Target, a DUF4439 domain-containing protein from Nocardiopsis (possibly a single domain of it): MSEESETAGDAVSVLAEALRAEYAAVYAYEFVGGSAGDEDRRSRGLALAGEHKSTRAELREAMLDRDGSPPAVRPTYPLPSDKDGRSIDDFVVGVENTCARAALWLTAADDTDLRTTGTRLLQEATVRALEWGGELDSLPGFEGS

Starting minibinder, 67 residues: MSELERKIDRAEDLFLEILEKLRAKGKSSRADLAKALAKPNALVVRVYREEDPDEAIRELEEIVREV

Folding the sequences together gives this model.
């Protein structure tokens, strides 16, 4: 395998980064769906857990199609210490920003299909971050990148 | 297909065109793409959120021409 971001092996590497971000997102939104203090956040959390599970499946398939080995799911991922609405919102904004960053790296892949996938995932994660109250200047590429 | 869906599809196609032109000019590093795609990403997101979507599409079209 070659160095990062310069060869065909980079497709599998950037897919692994994206899969790790999606694993954390599923865990995060299942937490929100089970533990947020208000029904609206719990309902959004369950819905978005489903969206991220679908993305996880898509990226896993893309990796297997390229003979890559999906990274292992960890037993736990970081969660917020507080469950109030602001703490939940800030937490999931960070989760979506991490997904957006990983998706941006897919747009750097030498693989046209991954570039198309990365574009869609970047924009979806950005929309979700803003809908949770995030700001554009905290996203990849907008400030001191 | 709804009018919103058509505009989103158009905006996403323009974003991909910008990306491919940037790559054709040798801008393929993560740092280069992050900087160059920040505004195009924000414009597509504006379309998703129905925040002046026709103007956002026109701005995307201008960026395509300029890249």
């Amino acid at each position: 395998m070659s160095e990062e971001s310069e060869t065909a092996g980079d497709a599998v590497s950037v897919l692994a980064e994206a899969l790790r971000a999606e694993y954390a997102a599923v865990y995060a939104y299942e937490f929100v769906g089970g533990s947020a203090g208000d029904e609206d956040r719990r309902s959004r959390g369950l819905a978005l857990a489903g969206e991220h599970k679908s993305t996880r499946a898509e990226l896993r398939e893309a990796m297997l199609d390229r003979d890559g080995s999906p990274p292992a799911v960890r037993p736990t991922y970081p969660l917020p210490s507080d469950k109030d609405g602001r703490s939940i919102d800030d937490f999931v904004v960070g989760v979506e920003n991490t997904c957006a960053r990983a998706a941006l790296w897919l747009t750097a892949a030498d693989d046209t299909d991954l570039r198309t996938t990365g574009t869609r995932l970047l924009q979806e994660a950005t929309v979700r971050a803003l809908e949770w109250g995030g700001e554009l200047d905290s996203l990849p590429g907008f400030e001191g990148s | 297909m709804s009018e919103l869906e058509r505009k989103i599809d158009r905006a996403e196609d323009l974003f991909l065109e910008i990306l491919e032109k940037l790559r054709a000019k040798g801008k393929s590093s993560r740092a280069d793409l992050a900087k160059a795609l920040a505004k195009p990403n924000a414009l597509v997101v504006r379309v998703y959120r129905e925040e002046d979507p026709d103007e956002a599409i026109r701005e995307l079209e201008e960026i395509v021409r300029e890249v």

The site is mostly helical. Binder helix 1 lies against target Arg115, Thr119 and Leu122 and reaches the loop at Asp110. Binder helix 2 runs from target Glu17 and Trp105, past the loop at Gly141 and Phe142, to Gln123, Thr126, Val127 and Leu130.

All structures and outcomes here are computed predictions, with no binding measurements behind them. Each mutant is built on and compared with the template, meaning the best design so far.

## Mutant 1: p.Asp13Ser and p.Ser29Thr

Neither binder Asp13, in helix 1, nor Ser29, in the loop, has a steady target contact. The mutant scores above the starting design and becomes the template. The new residues make no lasting contact either, so the contacts don't explain the gain.

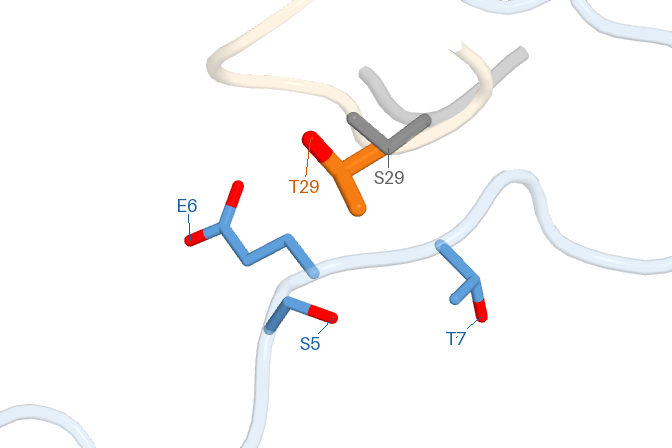
p.Ser29Thr near target Ser5, Glu6 and Thr7, with the old side chain gray, the new one orange and target residues blue. These views use one predicted model apiece and draw its polar contacts as dashes; some don't hold up in repeat predictions, and the text doesn't count them.

## Mutant 2: p.Arg30Asn and p.Tyr48Phe

At opposite ends of helix 2, binder Arg30 forms a salt bridge with target Glu17 and rests on Trp105, while binder Tyr48 covers target Gln123 and Val127. The modelled interface deteriorates sharply, leaving no reliable placement for the binder. Asparagine lacks arginine's charge and reach, a plausible cause, though losing the tyrosine hydroxyl could contribute.

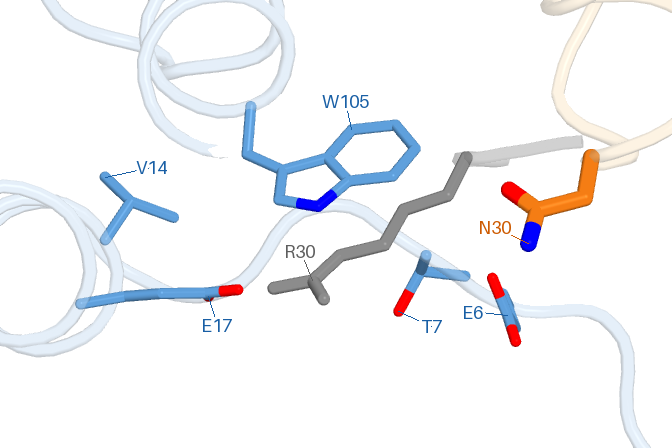
p.Arg30Asn overlaid on the template's pose, with target Val14, Glu17 and Trp105.

## Mutant 3: p.Val44Leu and p.Arg49Ala

In helix 2, binder Val44 touches target Gln123 and binder Arg49 lies on target Leu130. This pair is computed to be strongly unfavorable, and the binding geometry becomes uncertain. Leucine may fit poorly in valine's space, and alanine is probably too short to cover the target leucine.

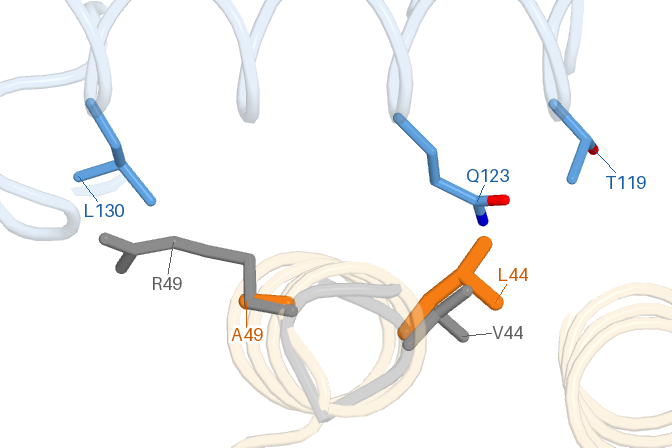
p.Val44Leu and p.Arg49Ala overlaid on the template's pose, with target Thr119, Gln123 and Leu130.

## Mutant 4: p.Ala42Gly and p.Val45Gln

Binder Ala42 contacts target Leu136, and a turn along helix 2, Val45 sits against target Thr126 and Val127. The mutant scores far below the template and cannot be placed with confidence. Glycine removes a packing methyl and tends to loosen helices, while glutamine may be too long and polar for the valine's spot.

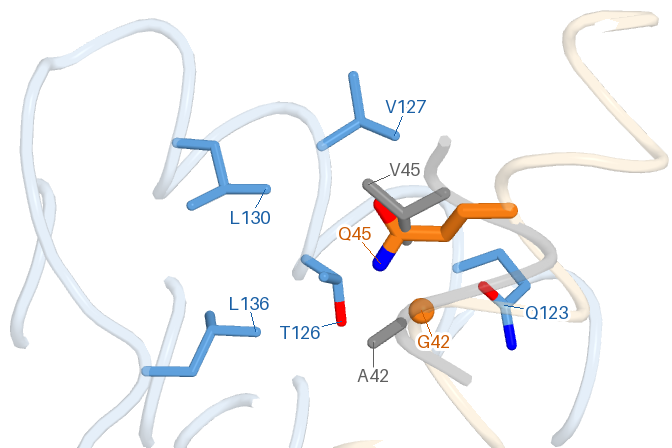
p.Val45Gln and p.Ala42Gly with target Thr126, Val127, Leu130 and Leu136.

## Mutant 5: p.Ala34Glu and p.Arg49Trp

Binder Ala34, in helix 2, only grazes target Leu104 and Gly141, and binder Arg49 rests on target Leu130. With both replaced, the modelled interface deteriorates.

Glu34 reaches target Arg101 and Leu104, Trp49 stays on target Leu130, and binder Arg30 gains a hydrogen bond to the target Arg101 backbone. However, binder Tyr48 loses target Gln123, so the bulkier residues may shift how the helix sits.

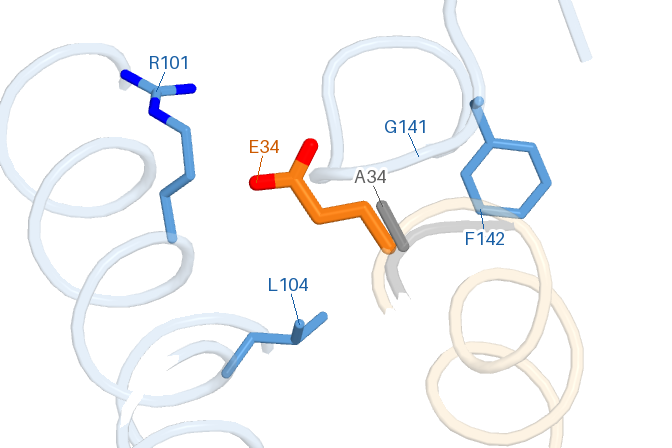
p.Ala34Glu with target Arg101, Leu104, Gly141 and Phe142.

## Mutant 6: p.Leu37Trp and p.Val45Thr

On helix 2, binder Leu37 meets target Leu104, and binder Val45 meets target Thr126 and Val127. The result scores below the template.

Trp37 adds target Leu122 and Gly141, but Thr45 keeps only Thr126. Binder Leu19 and Arg49 also come away from target Arg115 and Leu130, respectively. The indole may act as a wedge, and threonine, although shaped like valine, offers less nonpolar surface.

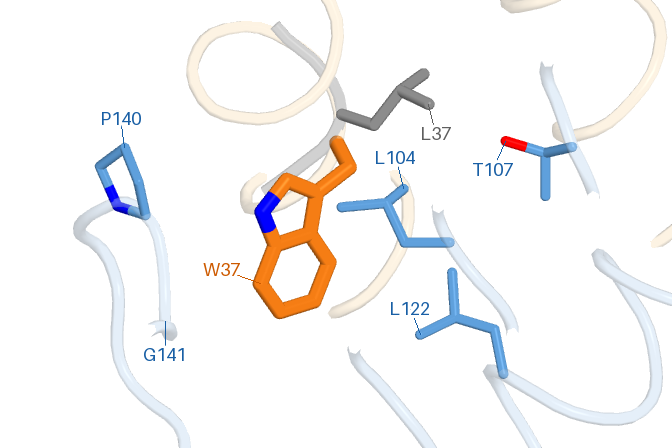
p.Leu37Trp with target Leu104, Leu122 and Gly141.

## Mutant 7: p.Glu20Gln and p.Ala34Val

Binder Glu20, in helix 1, makes a salt bridge with target Arg115, while binder Ala34 brushes target Leu104 and Gly141. The changes are computed to be unfavorable. Val34 picks up target Trp105, but neutral Gln20 has no steady partner. The lost charge pair probably outweighs the added packing.

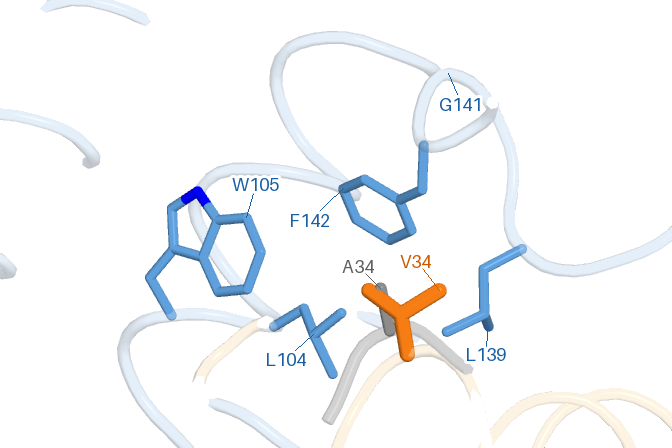
p.Ala34Val with target Leu104, Trp105 and Gly141.

## Mutant 8: p.Phe15Leu and p.Val45Lys

Binder Phe15, in helix 1, lies on target Thr119, and binder Val45 on target Thr126 and Val127. Here the modelled interface deteriorates severely, with no dependable pose to inspect. Lysine would bring a charge into a largely nonpolar contact, and leucine lacks the flat aromatic face. Either could be responsible.

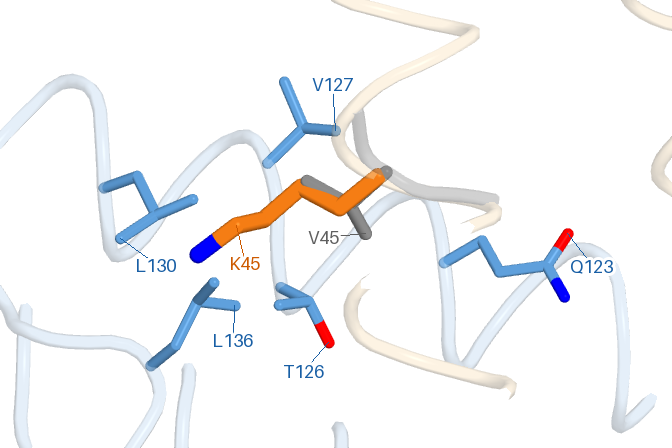
p.Val45Lys overlaid on the template's pose, with target Thr126, Val127 and Leu130.

## Mutant 9: p.Glu20Asn and p.Leu37Ile

Binder Glu20 pairs with target Arg115, and binder Leu37 touches target Leu104. This mutant scores below the template. Ile37 retains its partner, but Asn20 hardly reaches target Arg115, and binder Leu19 loses that arginine too. As in mutant 7, the missing salt bridge is a likely cost.

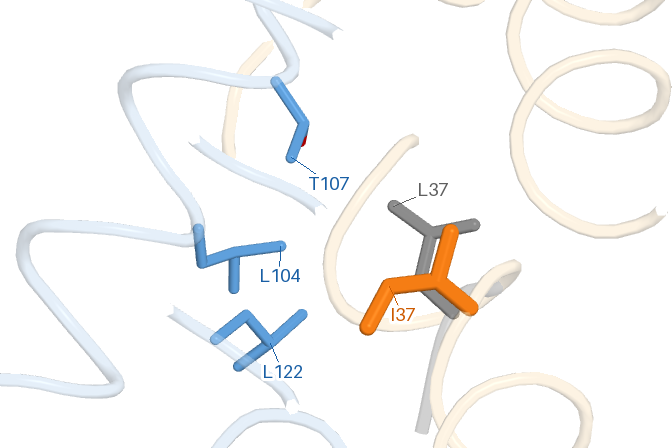
p.Leu37Ile with target Leu104, Thr107 and Leu122.

## Mutant 10: p.Arg23Gln and p.Ala31Thr

Binder Arg23, in helix 1, forms a salt bridge with target Asp110, hydrogen bonds to the Ala108 backbone and lies against Arg115 despite their like charges. Binder Ala31, in helix 2, has no steady contact. The pair is computed to be unfavorable.

Gln23 keeps only the backbone bond, and Thr31 finds no partner. Binder Asn41 gains a hydrogen bond to target Gln123, but binder Leu19 and Leu33 lose target Arg115 and Ala108, respectively. Arginine's salt bridge and packing seem worth the nearby repulsion.

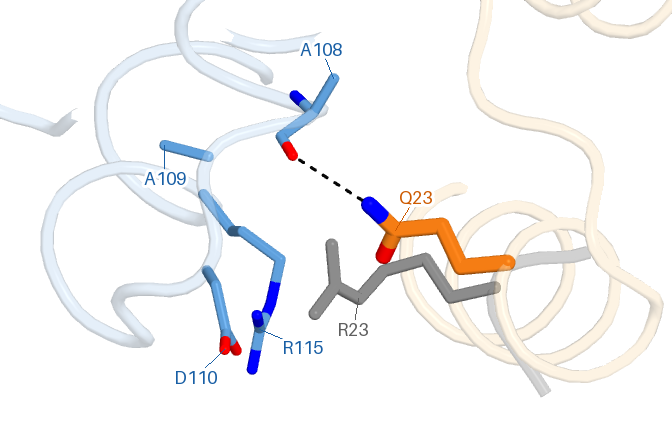
p.Arg23Gln with target Ala108, Ala109, Asp110 and Arg115.

## Mutant 11: p.Ile8Val and p.Glu12Gln

Both lie in binder helix 1, where Ile8 has no steady target contact and Glu12 skims target Arg120 and Gln123. The modelled interface improves, and both changes join the template.

Gln12 now hydrogen bonds to target Gln123, while Val8 remains uninvolved. An amide can donate as well as accept hydrogen bonds, which may explain the gain, although neither change is tested alone.

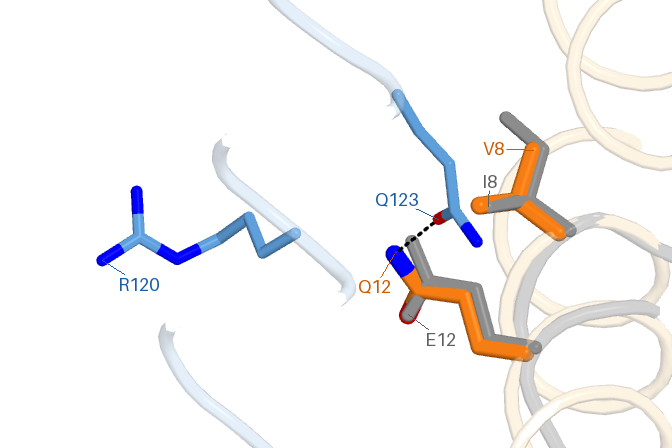
p.Glu12Gln and p.Ile8Val with target Arg120 and Gln123.

## Mutant 12: p.Phe15Trp and p.Val45Phe

Binder Phe15 rests on target Thr119, and binder Val45 on target Thr126 and Val127. The mutant scores far below the new template, and no trustworthy pose emerges. Both replacements are hydrophobic but larger, so crowding at one or both positions is a reasonable guess.

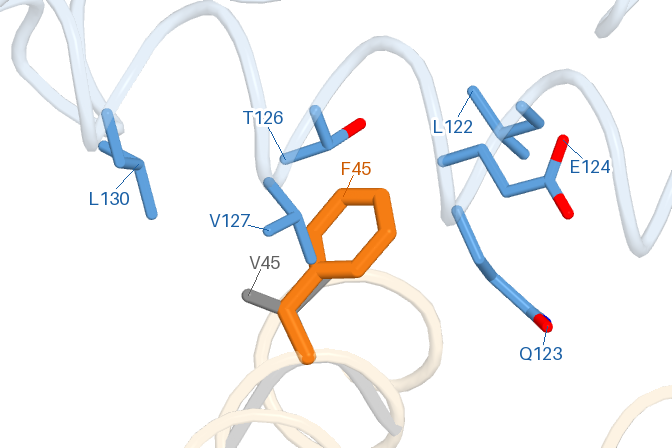
p.Val45Phe overlaid on the template's pose, with target Gln123, Thr126, Val127 and Leu130.

## Mutant 13: p.Asn41His and p.Val44Asn

Midway along helix 2, binder Asn41 touches target Leu122 and hydrogen bonds to Thr126, while binder Val44 contacts target Gln123. These changes are computed to be highly unfavorable.

His41 keeps the hydrogen bond and adds packing against target Thr126 and Phe142. Yet Asn44 scarcely meets target Gln123, and binder Ala42 and Val45 lose target Leu136 and Val127, respectively. The ring may prop the helix away while the polar asparagine weakens its packing.

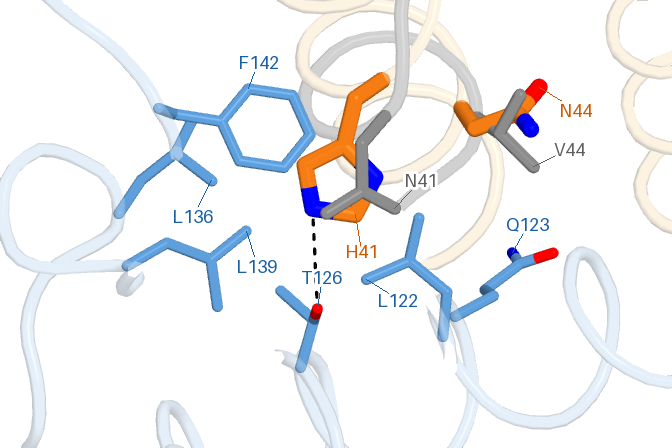
p.Asn41His and p.Val44Asn with target Leu122, Gln123, Thr126 and Phe142.

## Mutant 14: p.Phe15Asn and p.Ala38Gln

Binder Phe15 covers target Thr119, and binder Ala38, in helix 2, nestles against target Gly141 and Phe142. The modelled interface deteriorates greatly, leaving the binder's position unresolved. Asparagine gives up the aromatic surface, and glutamine may not fit so close to the target loop.

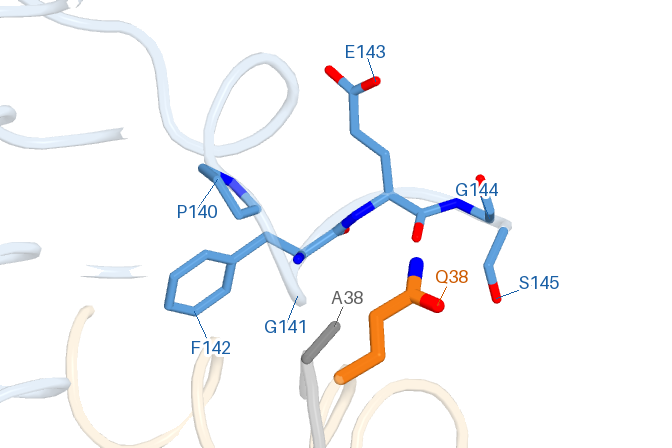
p.Ala38Gln with the target stretch from Pro140 to Ser145.

## Mutant 15: p.Ser28Gly and p.Tyr48Lys

Binder Ser28, in the loop, lightly brushes target Glu6, Thr7 and Ala8, and binder Tyr48 lies over target Gln123 and Val127. This mutant scores above the template and replaces it.

Gly28 just reaches target Ala108, and Lys48 keeps only Val127, so the contacts offer no clear explanation. Glycine may ease the turn, and lysine may suit a target that is acidic overall, though it forms no salt bridge.

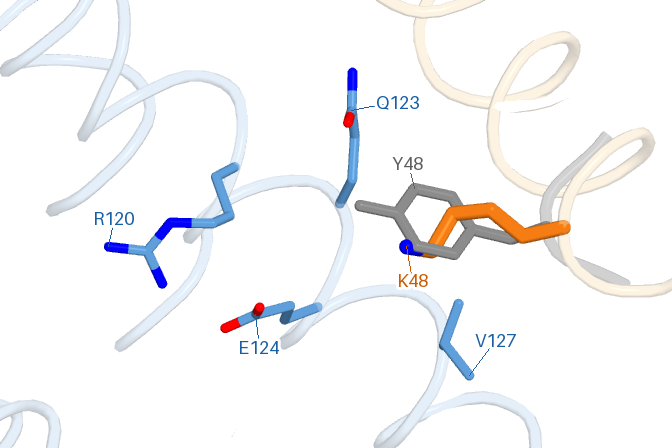
p.Tyr48Lys with target Arg120, Gln123, Glu124 and Val127.

## Mutant 16: p.Val44Tyr and p.Lys48Gln

Binder Val44 touches target Gln123, and binder Lys48 touches target Val127. The combination is computed to be unfavorable. Both new residues keep those partners, and binder Val45 even adds target Leu130. The contacts don't account for the drop, which could reflect tyrosine's bulk or the lost positive charge.

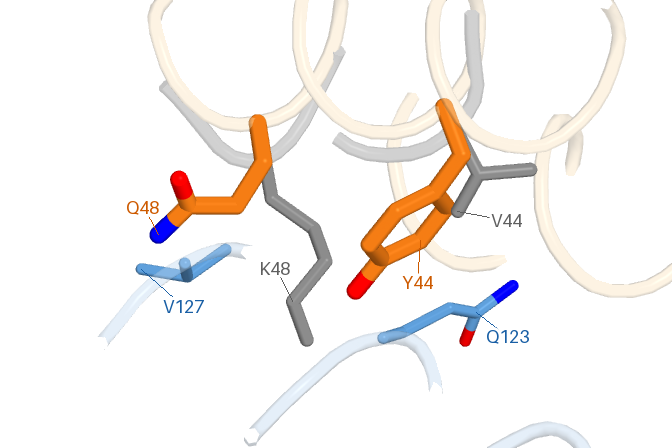
p.Lys48Gln and p.Val44Tyr with target Gln123 and Val127.

## Mutant 17: p.Phe15Leu and p.Lys48Tyr

Binder Phe15 sits on target Thr119, and binder Lys48 on target Val127. The mutant scores far below the template.

Leu15 contacts target Thr119 and Gln123, and Tyr48 keeps Val127, but binder Leu16 and Arg49 lose target Thr119 and Leu130, respectively. Earlier templates tolerate Tyr48, which points toward the loss of Phe15 as the larger problem without proving it.

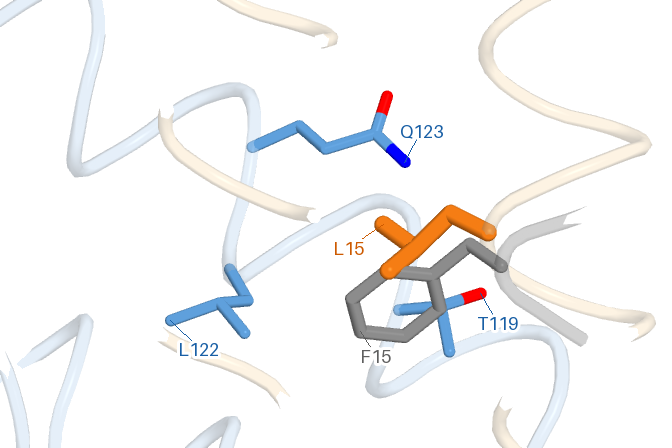
p.Phe15Leu with target Thr119, Leu122 and Gln123.

## What the predictions favor

The best design is mutant 15, carrying p.Ile8Val, p.Glu12Gln, p.Asp13Ser, p.Ser28Gly, p.Ser29Thr and p.Tyr48Lys. It scores far above the start, and its interface is predicted with confidence.

Final sequence: MSELERKVDRAQSLFLEILEKLRAKGKGTRADLAKALAKPNALVVRVKREEDPDEAIRELEEIVREV

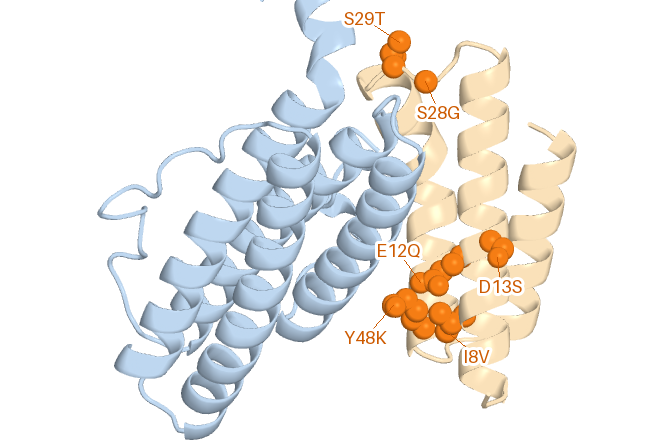
The final complex, with the target pale blue, the binder pale orange and side chains that differ from the start as orange spheres.

The gains come from changes at the edge of the interface or away from it. Because every mutant carries two changes, the preferences at single positions are inferences.

In the center, the predictions favor closely sized nonpolar side chains: binder Phe15 on target Thr119, Val44 on target Gln123, and Val45 on target Thr126 and Val127. Small alanines at binder positions 38 and 42 suit target Phe142 and Leu136. Binder Leu16, Leu19 and Leu33 supply further packing, as do Lys48 and Arg49 over target Val127 and Leu130.

They also favor keeping the charge pairs of binder Glu20, Arg23 and Arg30 with target Arg115, Asp110 and Glu17, respectively. Amides at binder positions 12 and 41 provide hydrogen bonds to target Gln123 and Thr126.

On the binder, the predictions argue against neutralizing those charges, replacing Phe15, or adding bulk or polarity at positions 38, 44 and 45. Larger residues at 34, 37 and 41 gain local contacts, yet their mutants all score below the template, so judge a new contact alongside what the rest of the interface loses.